Side-chain changes in an antibody Fv modelled against a transcriptional regulator

The target is a transcriptional regulator, possibly a single domain of it: MIPTIRIIPRDVVAEKLAIAPAVLIRYEDRGLVHAVREGDVEGYSPTEVRRIWTILSFQRDLGINLAGVETILKLRDQMAQVHRRLDSFTRELRDLIERDSGSDFDSGSDVETDA

Starting Fv, with VH and VL each numbered sequentially: VH: QVQLVQSGAEVKKPGSSVKVSCKASGGWSGIVAISWVRQAPGQGLEWMGWIIDILDATNYAQKFQGRVIITADESSNTAYMELNSLKSEDTAVYYCAKGEAYPGGINDFEFGFPIEIWGQGTMVTVSS VL: DIVLTQTPLSLPVSLGDQASISCRSSQSVVFSDGDTYLHWYLQKPGQSPKLLIYKVSNRASGVPDRFSGSGSGTDFTLKISRVEAEDLGVYFCSQLSRSNRITFGAGTKLELK

This is the structural model for those sequences.
């Protein structure tokens, strides 16, 4: 039926970023970004546009070649996974602590925490 | 040379809504943030929110959360600010303003931008 | 939200004087990239604000070199080496926070004695 994904055409993205469309095709071929198609339009979601924008910033502003950018993005993705695992562990630990403590206070006691 | 041209002055009654437009002559180049800032008579500048349309990103000042809607139409190079449930203290000049956005860093999705170019302002008067 | 406190609120000067305007933030405005998103604007009577200085010390295009910005941490200063008639108006500092929220100082009115 009606798609829910907003797509910005590839040529529009290339124009906005002042790059040749071939640059975007190279990023796609390297698996750095993923184009989507809806009807006759092929382009990128806003999330992918942000990723392209970040890649260009690394190349233009920091002088990092594309291989270096690939490595940085891979490391960033790995760091995000580590953070998600730590957050999950922290929640599990908090739930465990609160389960031990919360039962003492969850009874509806008239004893209040400090005000 | 990009200029921001805003819609004309409006007089509104309390409880109504206003929608101010902001059109960029010559279009939007690059990744830009459009901010809305208001100035009550004799007062300072008060930020209301910004949009980076191509990124589906908006941010609103907490004071206006739930009352303000900022949108953009890339095909017409126009941004809009709608303020609902108007009160007399909403009487102000409303500015749109444009700045080029940059990524905040490698592990950070924060955006850095100055506000570079301002529209002429739109006077909105809310009176009984 | 970050509060920007400008001093003075009114700065009477004679033409040719040096002027100095202070902006103090309630907390650090340094981003994770090491940059400081602290900006200065001039609003002349009856006009929209115009960007003078961005990221503490960078002059915007067309801004004369008599304008300079400095500062770090929470304390920032705008200086005008020799005030000219076209410099009169209200000066605002602004910041973009790490949560991408913008605030402005209350303004400093630069006016003739």
């Amino acid at each position: 039926m009606i798609p829910t994904i907003r797509i910005i055409p590839r040529d529009v993205v290339a124009e906005k970023l002042a790059i040749a469309p071939a640059v975007l095709i190279r990023y796609e071929d390297r698996g750095l970004v993923h184009a989507v198609r809806e009807g006759d339009v092929e382009g990128y979601s806003p999330t992918e546009v942000r990723r392209i924008w970040t890649i260009l910033s690394f190349q233009r502003d920091l002088g990092i070649n594309l291989a270096g950018v690939e490595t940085i993005l891979k490391l960033r993705d790995q760091m995000a996974q580590v953070h998600r695992r730590l957050d999950s562990f922290t929640r599990e630990l908090r739930d465990l602590i609160e389960r031990d403590s919360g039962s003492d206070f969850d009874s509806g006691s008239d004893v209040e925490t400090d005000a | 040379q990009v200029q921001l041209v805003q819609s004309g002055a409006e007089v509104k009654k309390p409880g109504s809504s206003v929608k101010v437009s902001c059109k960029a002559s010559g279009g939007w180049s690059g990744i830009v943030a459009i901010s809305w800032v208001r100035q009550a008579p004799g007062q300072g500048l008060e930020w209301m929110g910004w949009i980076i349309d191509i990124l589906d990103a908006t941010n609103y000042a907490q004071k206006f959360q739930g009352r303000v809607i900022i949108t953009a139409d890339e095909s017409s190079n126009t941004a809009y600010m709608e303020l609902n449930s108007l009160k007399s203290e909403d009487t102000a000049v409303y500015y749109c303003a444009k700045g080029e956005a940059y990524p905040g860093g490698i592990n950070d999705f924060e955006f850095g931008f100055p506000i570079e170019i301002w529209g002429q302002g739109t006077m909105v008067t809310v009176s009984s | 939200d970050i509060v920007l406190t400008q001093t003075p609120l009114s700065l009477p000067v004679s033409l040719g004087d040096q002027a100095s305007i202070s902006c103090r933030s309630s907390q650090s405005v340094v981003f994770s990239d090491g940059d400081t998103y602290l900006h200065w604007y001039l609003q002349k009577p009856g006009q929209s604000p115009k960007l003078l200085i961005y990221k503490v010390s960078n002059r915007a295009s067309g801004v004369p070199d008599r304008f300079s910005g400095s500062g770090s941490g929470t304390d920032f200063t705008l200086k005008i080496s020799r005030v000219e008639a076209e410099d009169l108006g209200v000066y605002f500092c602004s910041q973009l926070s790490r949560s991408n929220r913008i605030t402005f100082g209350a303004g400093t009115k630069l006016e003739l004695k």

All structures and effects described here are model predictions, and none has been checked by experiment.

The first design applies VH S29Q/G105V to the starting Fv, in which CDR-H1 Ser29 grazes target Lys16 and CDR-H3 Gly105 has no steady contact. Computed binding goes up, and this design becomes the reference. The VH Val105 backbone hydrogen-bonds to target Arg76, and the VH Asp108 backbone to target Arg50. Since VH Gln29 makes no steady contact here, better seating of CDR-H3 is a plausible cause.

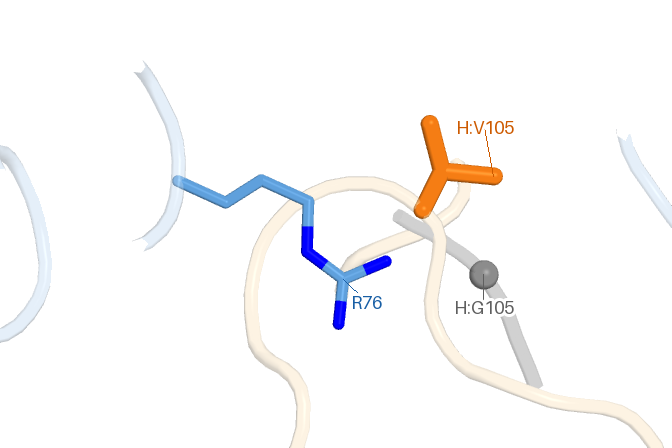
VH G105V near target Arg76, with old side chains in gray, new ones in orange and target residues in blue. Here and below, any dashes link polar atoms that lie close in one sampled model; some don't hold up in repeat predictions, and the text doesn't count them.

In VH W28F/G104I/F111L, the replaced Trp28 and Gly104 form backbone hydrogen bonds to target Lys16 and Arg76, respectively, while Phe111 rests on target Arg50 and Trp53. The combination is predicted to be tolerated, without gain, and the reference stands. Both bonds disappear, and VH Leu111 retains only Trp53. New contacts may compensate: VH Glu74 pairs with target Arg6, and VH Val105 meets target Phe58.

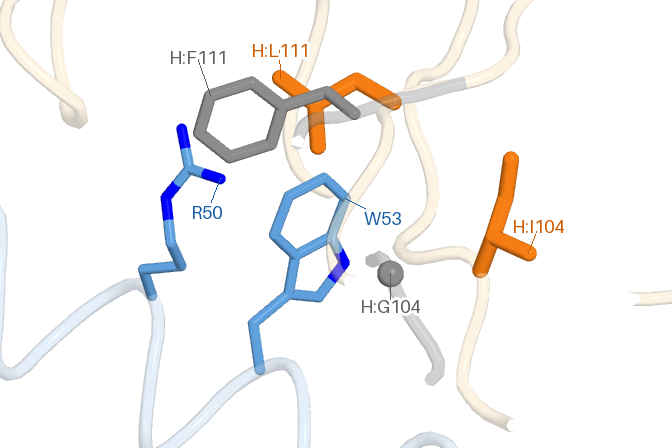
VH F111L and G104I with target Arg50 and Trp53.

VH G30N/F111M alters Gly30, which lightly touches target Lys16, along with the same Phe111. This design is expected to be a much weaker binder. VH Asn30 adds nothing, VH Met111 has no steady contact, and the backbone bond to target Arg50 passes from VH Asp108 to VH Leu55. Lost cover over Arg50 and Trp53 may be responsible, as may the loss of glycine's conformational freedom.

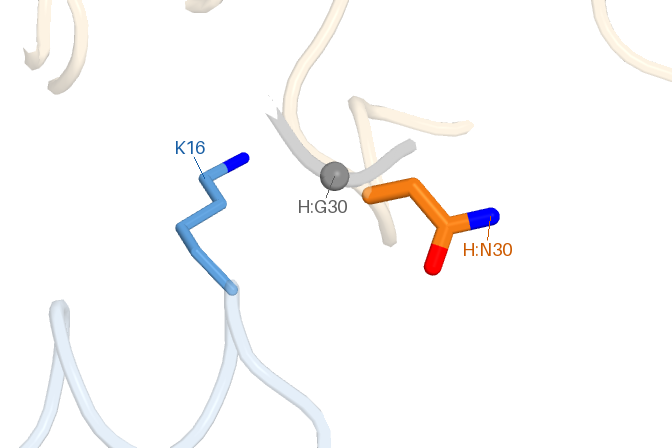
VH G30N beside target Lys16.

VH V105G/I106P removes the valine whose backbone bonds to target Arg76 and an isoleucine that brushes target Arg76 and Met79. The pair is computed to be unfavorable. VH Gly105 loses the bond, and VH Pro106 only skims target Phe58 and Arg76. A flexible glycine beside a rigid proline probably presents the loop tip less well.

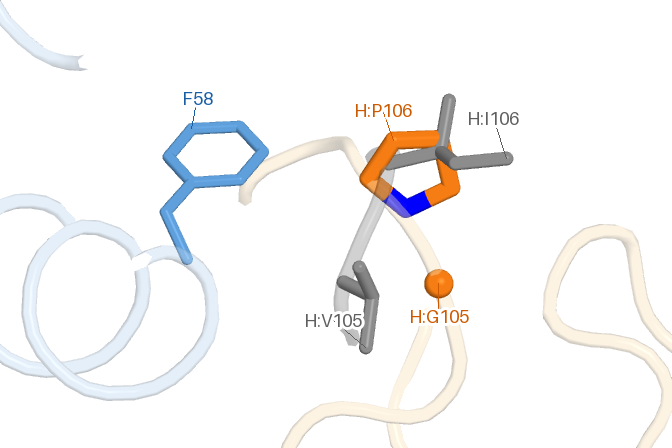
VH I106P and V105G near target Phe58, with the old binder laid onto the new pose.

VH D56M/G104Q changes CDR-H2 Asp56, which forms a salt bridge with target Arg6 and lies against target Pro46, and Gly104, with its bond to target Arg76. Computed binding goes down sharply. VH Met56 touches Arg6 but cannot balance its charge, VH Asp53 abandons Arg6 for target Lys16, and VH Gln104 has no steady contact. The bond at 104 was also lost in a tolerated design, making the disrupted Arg6 pairing the likelier cause.

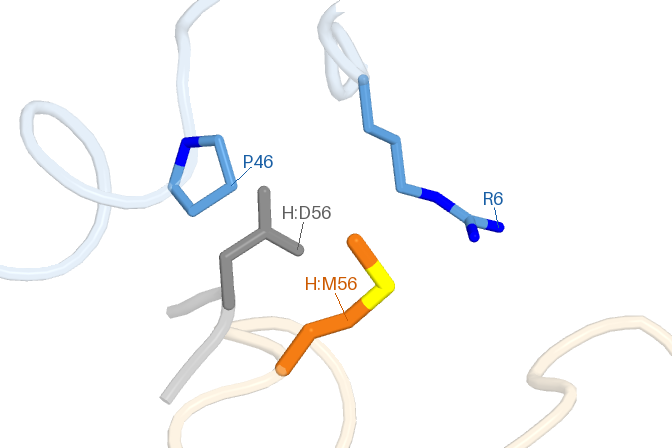
VH D56M with target Arg6 and Pro46.

Two CDR-H3 residues change in VH Y102S/P114I: Tyr102, in slight contact with target Trp53, and Pro114, without a steady partner. The result is a better predicted binder and the new reference. Neither replacement adds a contact, but VH Pro103 now also lies against target Thr54. The benefit may be indirect, through loop shape.

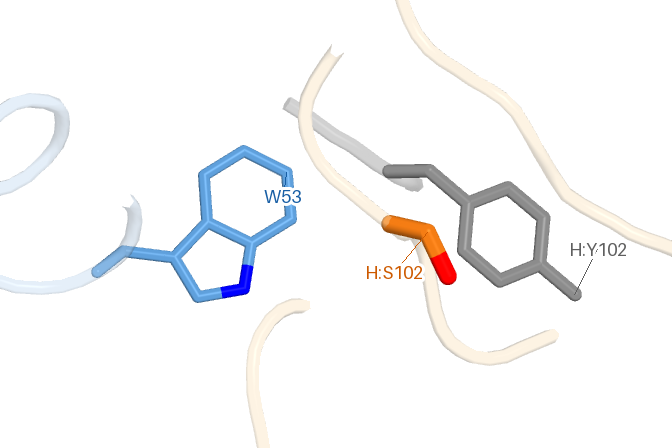
VH Y102S near target Trp53.

VH L55E/P103F replaces Leu55, which covers target Val49, Arg50 and Trp53 and bonds to Arg50 through its backbone, and Pro103, which sits on target Trp53, Thr54 and Ser57. This is predicted to be severely damaging. No reliable binding pose emerges, so new contacts cannot be assigned. Burying a carboxylate on a largely nonpolar patch could be costly, and phenylalanine may be too bulky for the proline's site.

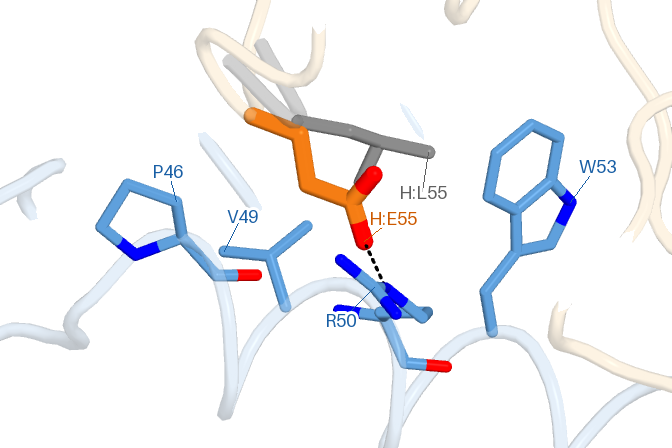
VH L55E with target Pro46, Val49, Arg50 and Trp53.

With VH I31R/F111W, the residues exchanged are Ile31, lying on target Leu17 and Trp53, and Phe111, on target Arg50 and Trp53. Computed binding is essentially unchanged, and the reference is kept. VH Trp111 preserves its predecessor's contacts. VH Arg31 touches target Trp53 and Leu56, hydrogen-bonds to target Ser57 and pairs with target Asp61. These gains are perhaps cancelled by its closeness to the like-charged target Arg60 and by loss of the links from VH Trp28 and Glu74 to target Lys16.

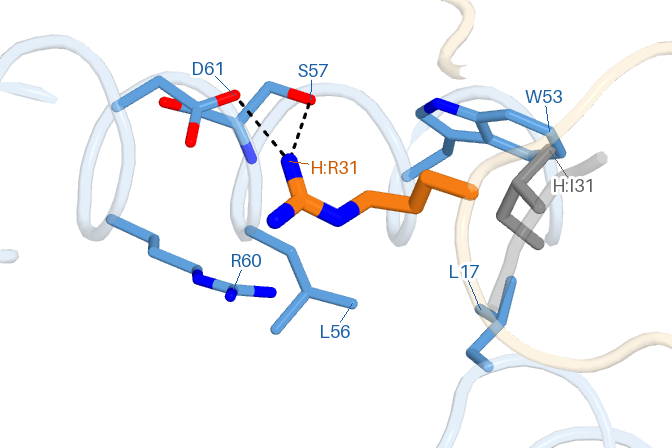
VH I31R among target Leu17, Trp53, Leu56, Ser57, Arg60 and Asp61, with the old binder laid onto the new pose.

VH I31Y/I54M changes Ile31 again, together with Ile54, which nestles against target Lys16 and Val49. The design is a far poorer predicted binder. VH Tyr31 keeps target Leu17 and Trp53, but VH Met54 loses Val49, despite a new salt bridge elsewhere between VH Asp108 and target Arg76. A branched side chain may fit better at 54, though crowding by the tyrosine could also contribute.

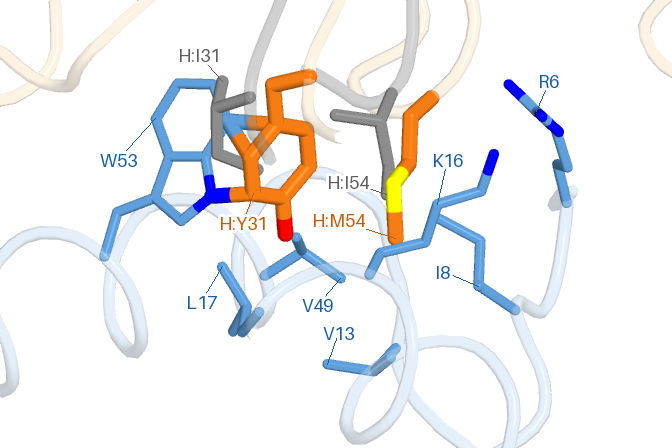
VH I54M and I31Y with target Arg6, Ile8, Val13, Lys16, Leu17, Val49 and Trp53.

VH L55I/P103L returns to the leucine over target Val49, Arg50 and Trp53 and the proline on target Trp53, Thr54 and Ser57. It is predicted to be tolerated but does not displace the reference. VH Ile55 covers the same residues without the backbone bond, and VH Leu103 keeps Trp53 and Thr54. VH Val105 trades its bond to target Arg76 for contact with target Leu62, while VH Asp108 hydrogen-bonds to Thr54. Medium-sized aliphatic side chains apparently suit both sites.

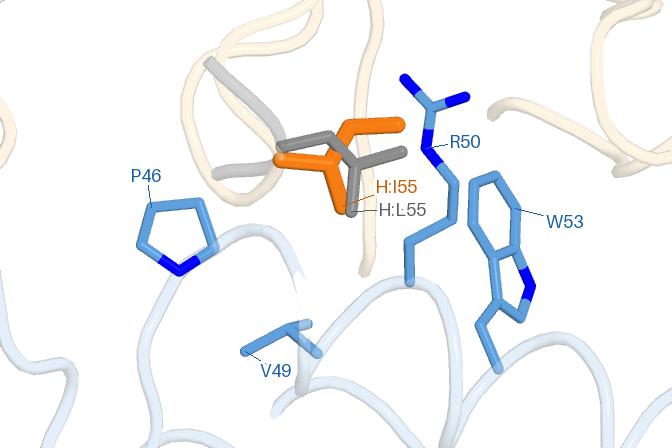
VH L55I with target Pro46, Val49, Arg50 and Trp53.

VH D56N/P103F takes the charge from the aspartate paired with target Arg6 and places an aromatic ring at the proline's site on target Trp53. Computed binding falls steeply, and the model finds no dependable pose. Both designs with VH Phe103 share this result, suggesting that the ring does not fit, although the missing charge may matter too.

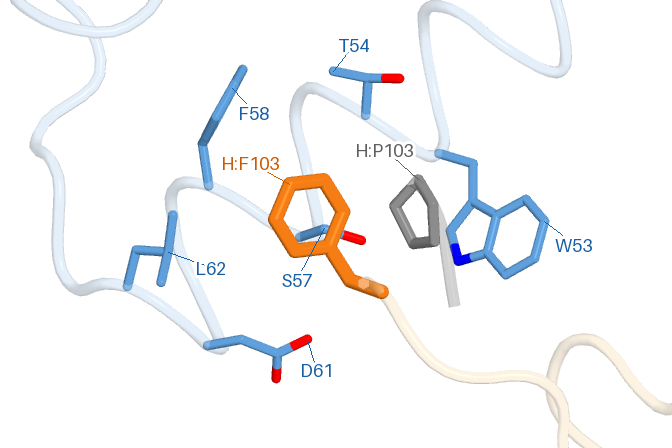
VH P103F with target Trp53, Thr54, Ser57, Phe58, Asp61 and Leu62.

In VH A101K/N107D, the original Ala101 lies against target Trp53 and Asn107 grazes target Arg76. The pair is computed to be strongly unfavorable. VH Lys101 still touches Trp53 and VH Asp107 finds no steady partner, but the pose shifts and VH Pro103 leaves target Trp53, Thr54 and Ser57. The long lysine may push the loop out of its seat.

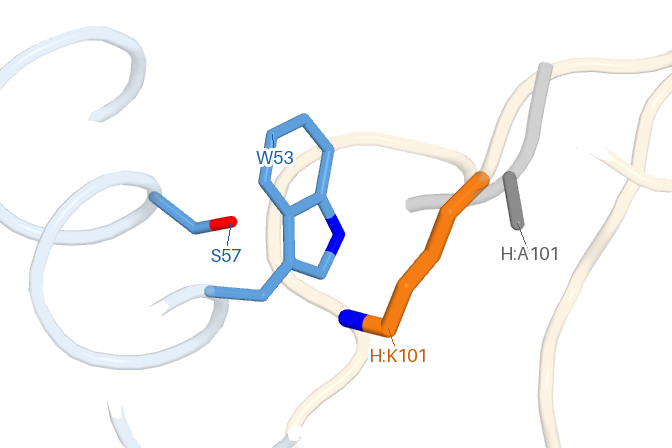
VH A101K with target Trp53 and Ser57.

VH I31Y/I54D/D56Y alters the isoleucine on target Leu17 and Trp53, the isoleucine on target Lys16 and Val49, and the aspartate at target Arg6. A much weaker binder is expected. Both tyrosines make broad contacts and VH Asp54 pairs with Lys16, yet neither VH 53 nor VH 56 now forms a salt bridge with Arg6. Position 54 also loses Val49, and VH Trp28 its bond to Lys16. Extra contact area seemingly cannot replace these specific interactions.

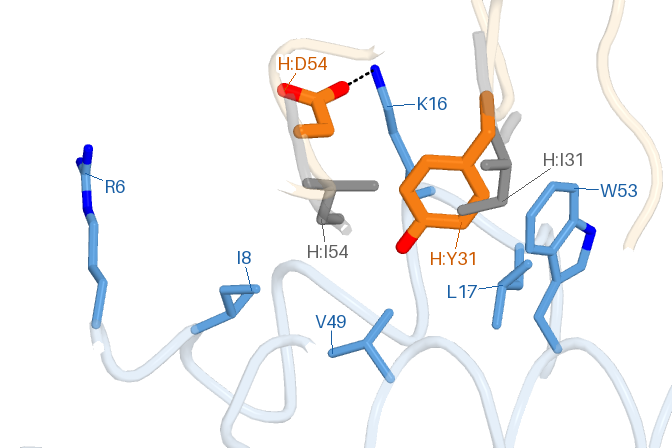
VH I31Y and I54D with target Arg6, Ile8, Lys16, Leu17, Val49 and Trp53.

VH W28L/T58E/F111L replaces Trp28, backbone-bonded to target Lys16, Thr58, which has no steady contact, and Phe111, on target Arg50 and Trp53. The combination is predicted to be advantageous and becomes the reference. Both leucines preserve those interactions, VH Glu58 has no steady partner, and VH Val105 gains target Leu62. Aromatic rings thus seem dispensable at 28 and 111, but the contacts do not reveal which change helps.

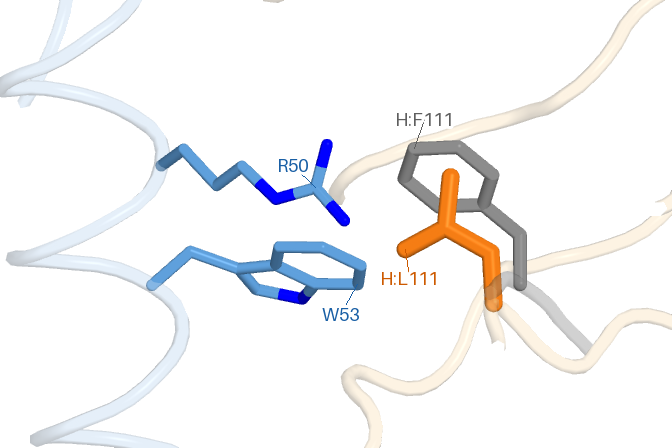
VH F111L with target Arg50 and Trp53.

This design is the best overall, carrying VH W28L/S29Q/T58E/Y102S/G105V/F111L/P114I with VL unchanged, and is expected to be a much stronger binder than the starting Fv.

Final sequence: VH: QVQLVQSGAEVKKPGSSVKVSCKASGGLQGIVAISWVRQAPGQGLEWMGWIIDILDAENYAQKFQGRVIITADESSNTAYMELNSLKSEDTAVYYCAKGEASPGVINDFELGFIIEIWGQGTMVTVSS VL: DIVLTQTPLSLPVSLGDQASISCRSSQSVVFSDGDTYLHWYLQKPGQSPKLLIYKVSNRASGVPDRFSGSGSGTDFTLKISRVEAEDLGVYFCSQLSRSNRITFGAGTKLELK

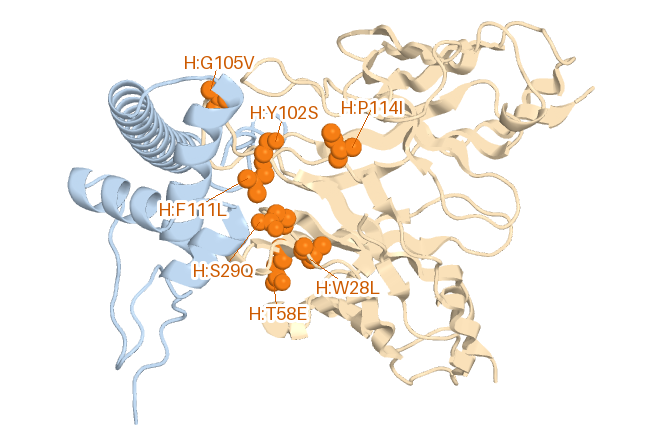
The final complex, with the target in pale blue, the binder in pale orange and side chains that differ from the start as orange spheres.

The predictions favor a VH-led interface with nonpolar cover around target Trp53 and Val49: isoleucine at VH 31 (arginine is tolerated) and 54, leucine or isoleucine at 55, alanine at 101, proline or leucine at 103, and leucine or an aromatic at 111. Valine at VH 105 extends this cover to target Phe58 and Leu62. At the edges they favor acids, with VH Asp53 and Asp56 on target Arg6 and framework Glu74 on target Lys16. Backbone hydrogen bonds complete the fit, from VH 28 and 30 to Lys16, 104 and 105 to target Arg76, and 108 to target Arg50, while VH Gln29 bonds to the backbone of target Glu15 and Lys16. With the caveat that no change is examined alone, the predictions argue against losing the charge at VH 56, phenylalanine at 103, tyrosine at 31, methionine at 54 or 111, and charged residues at 54, 55 or 101.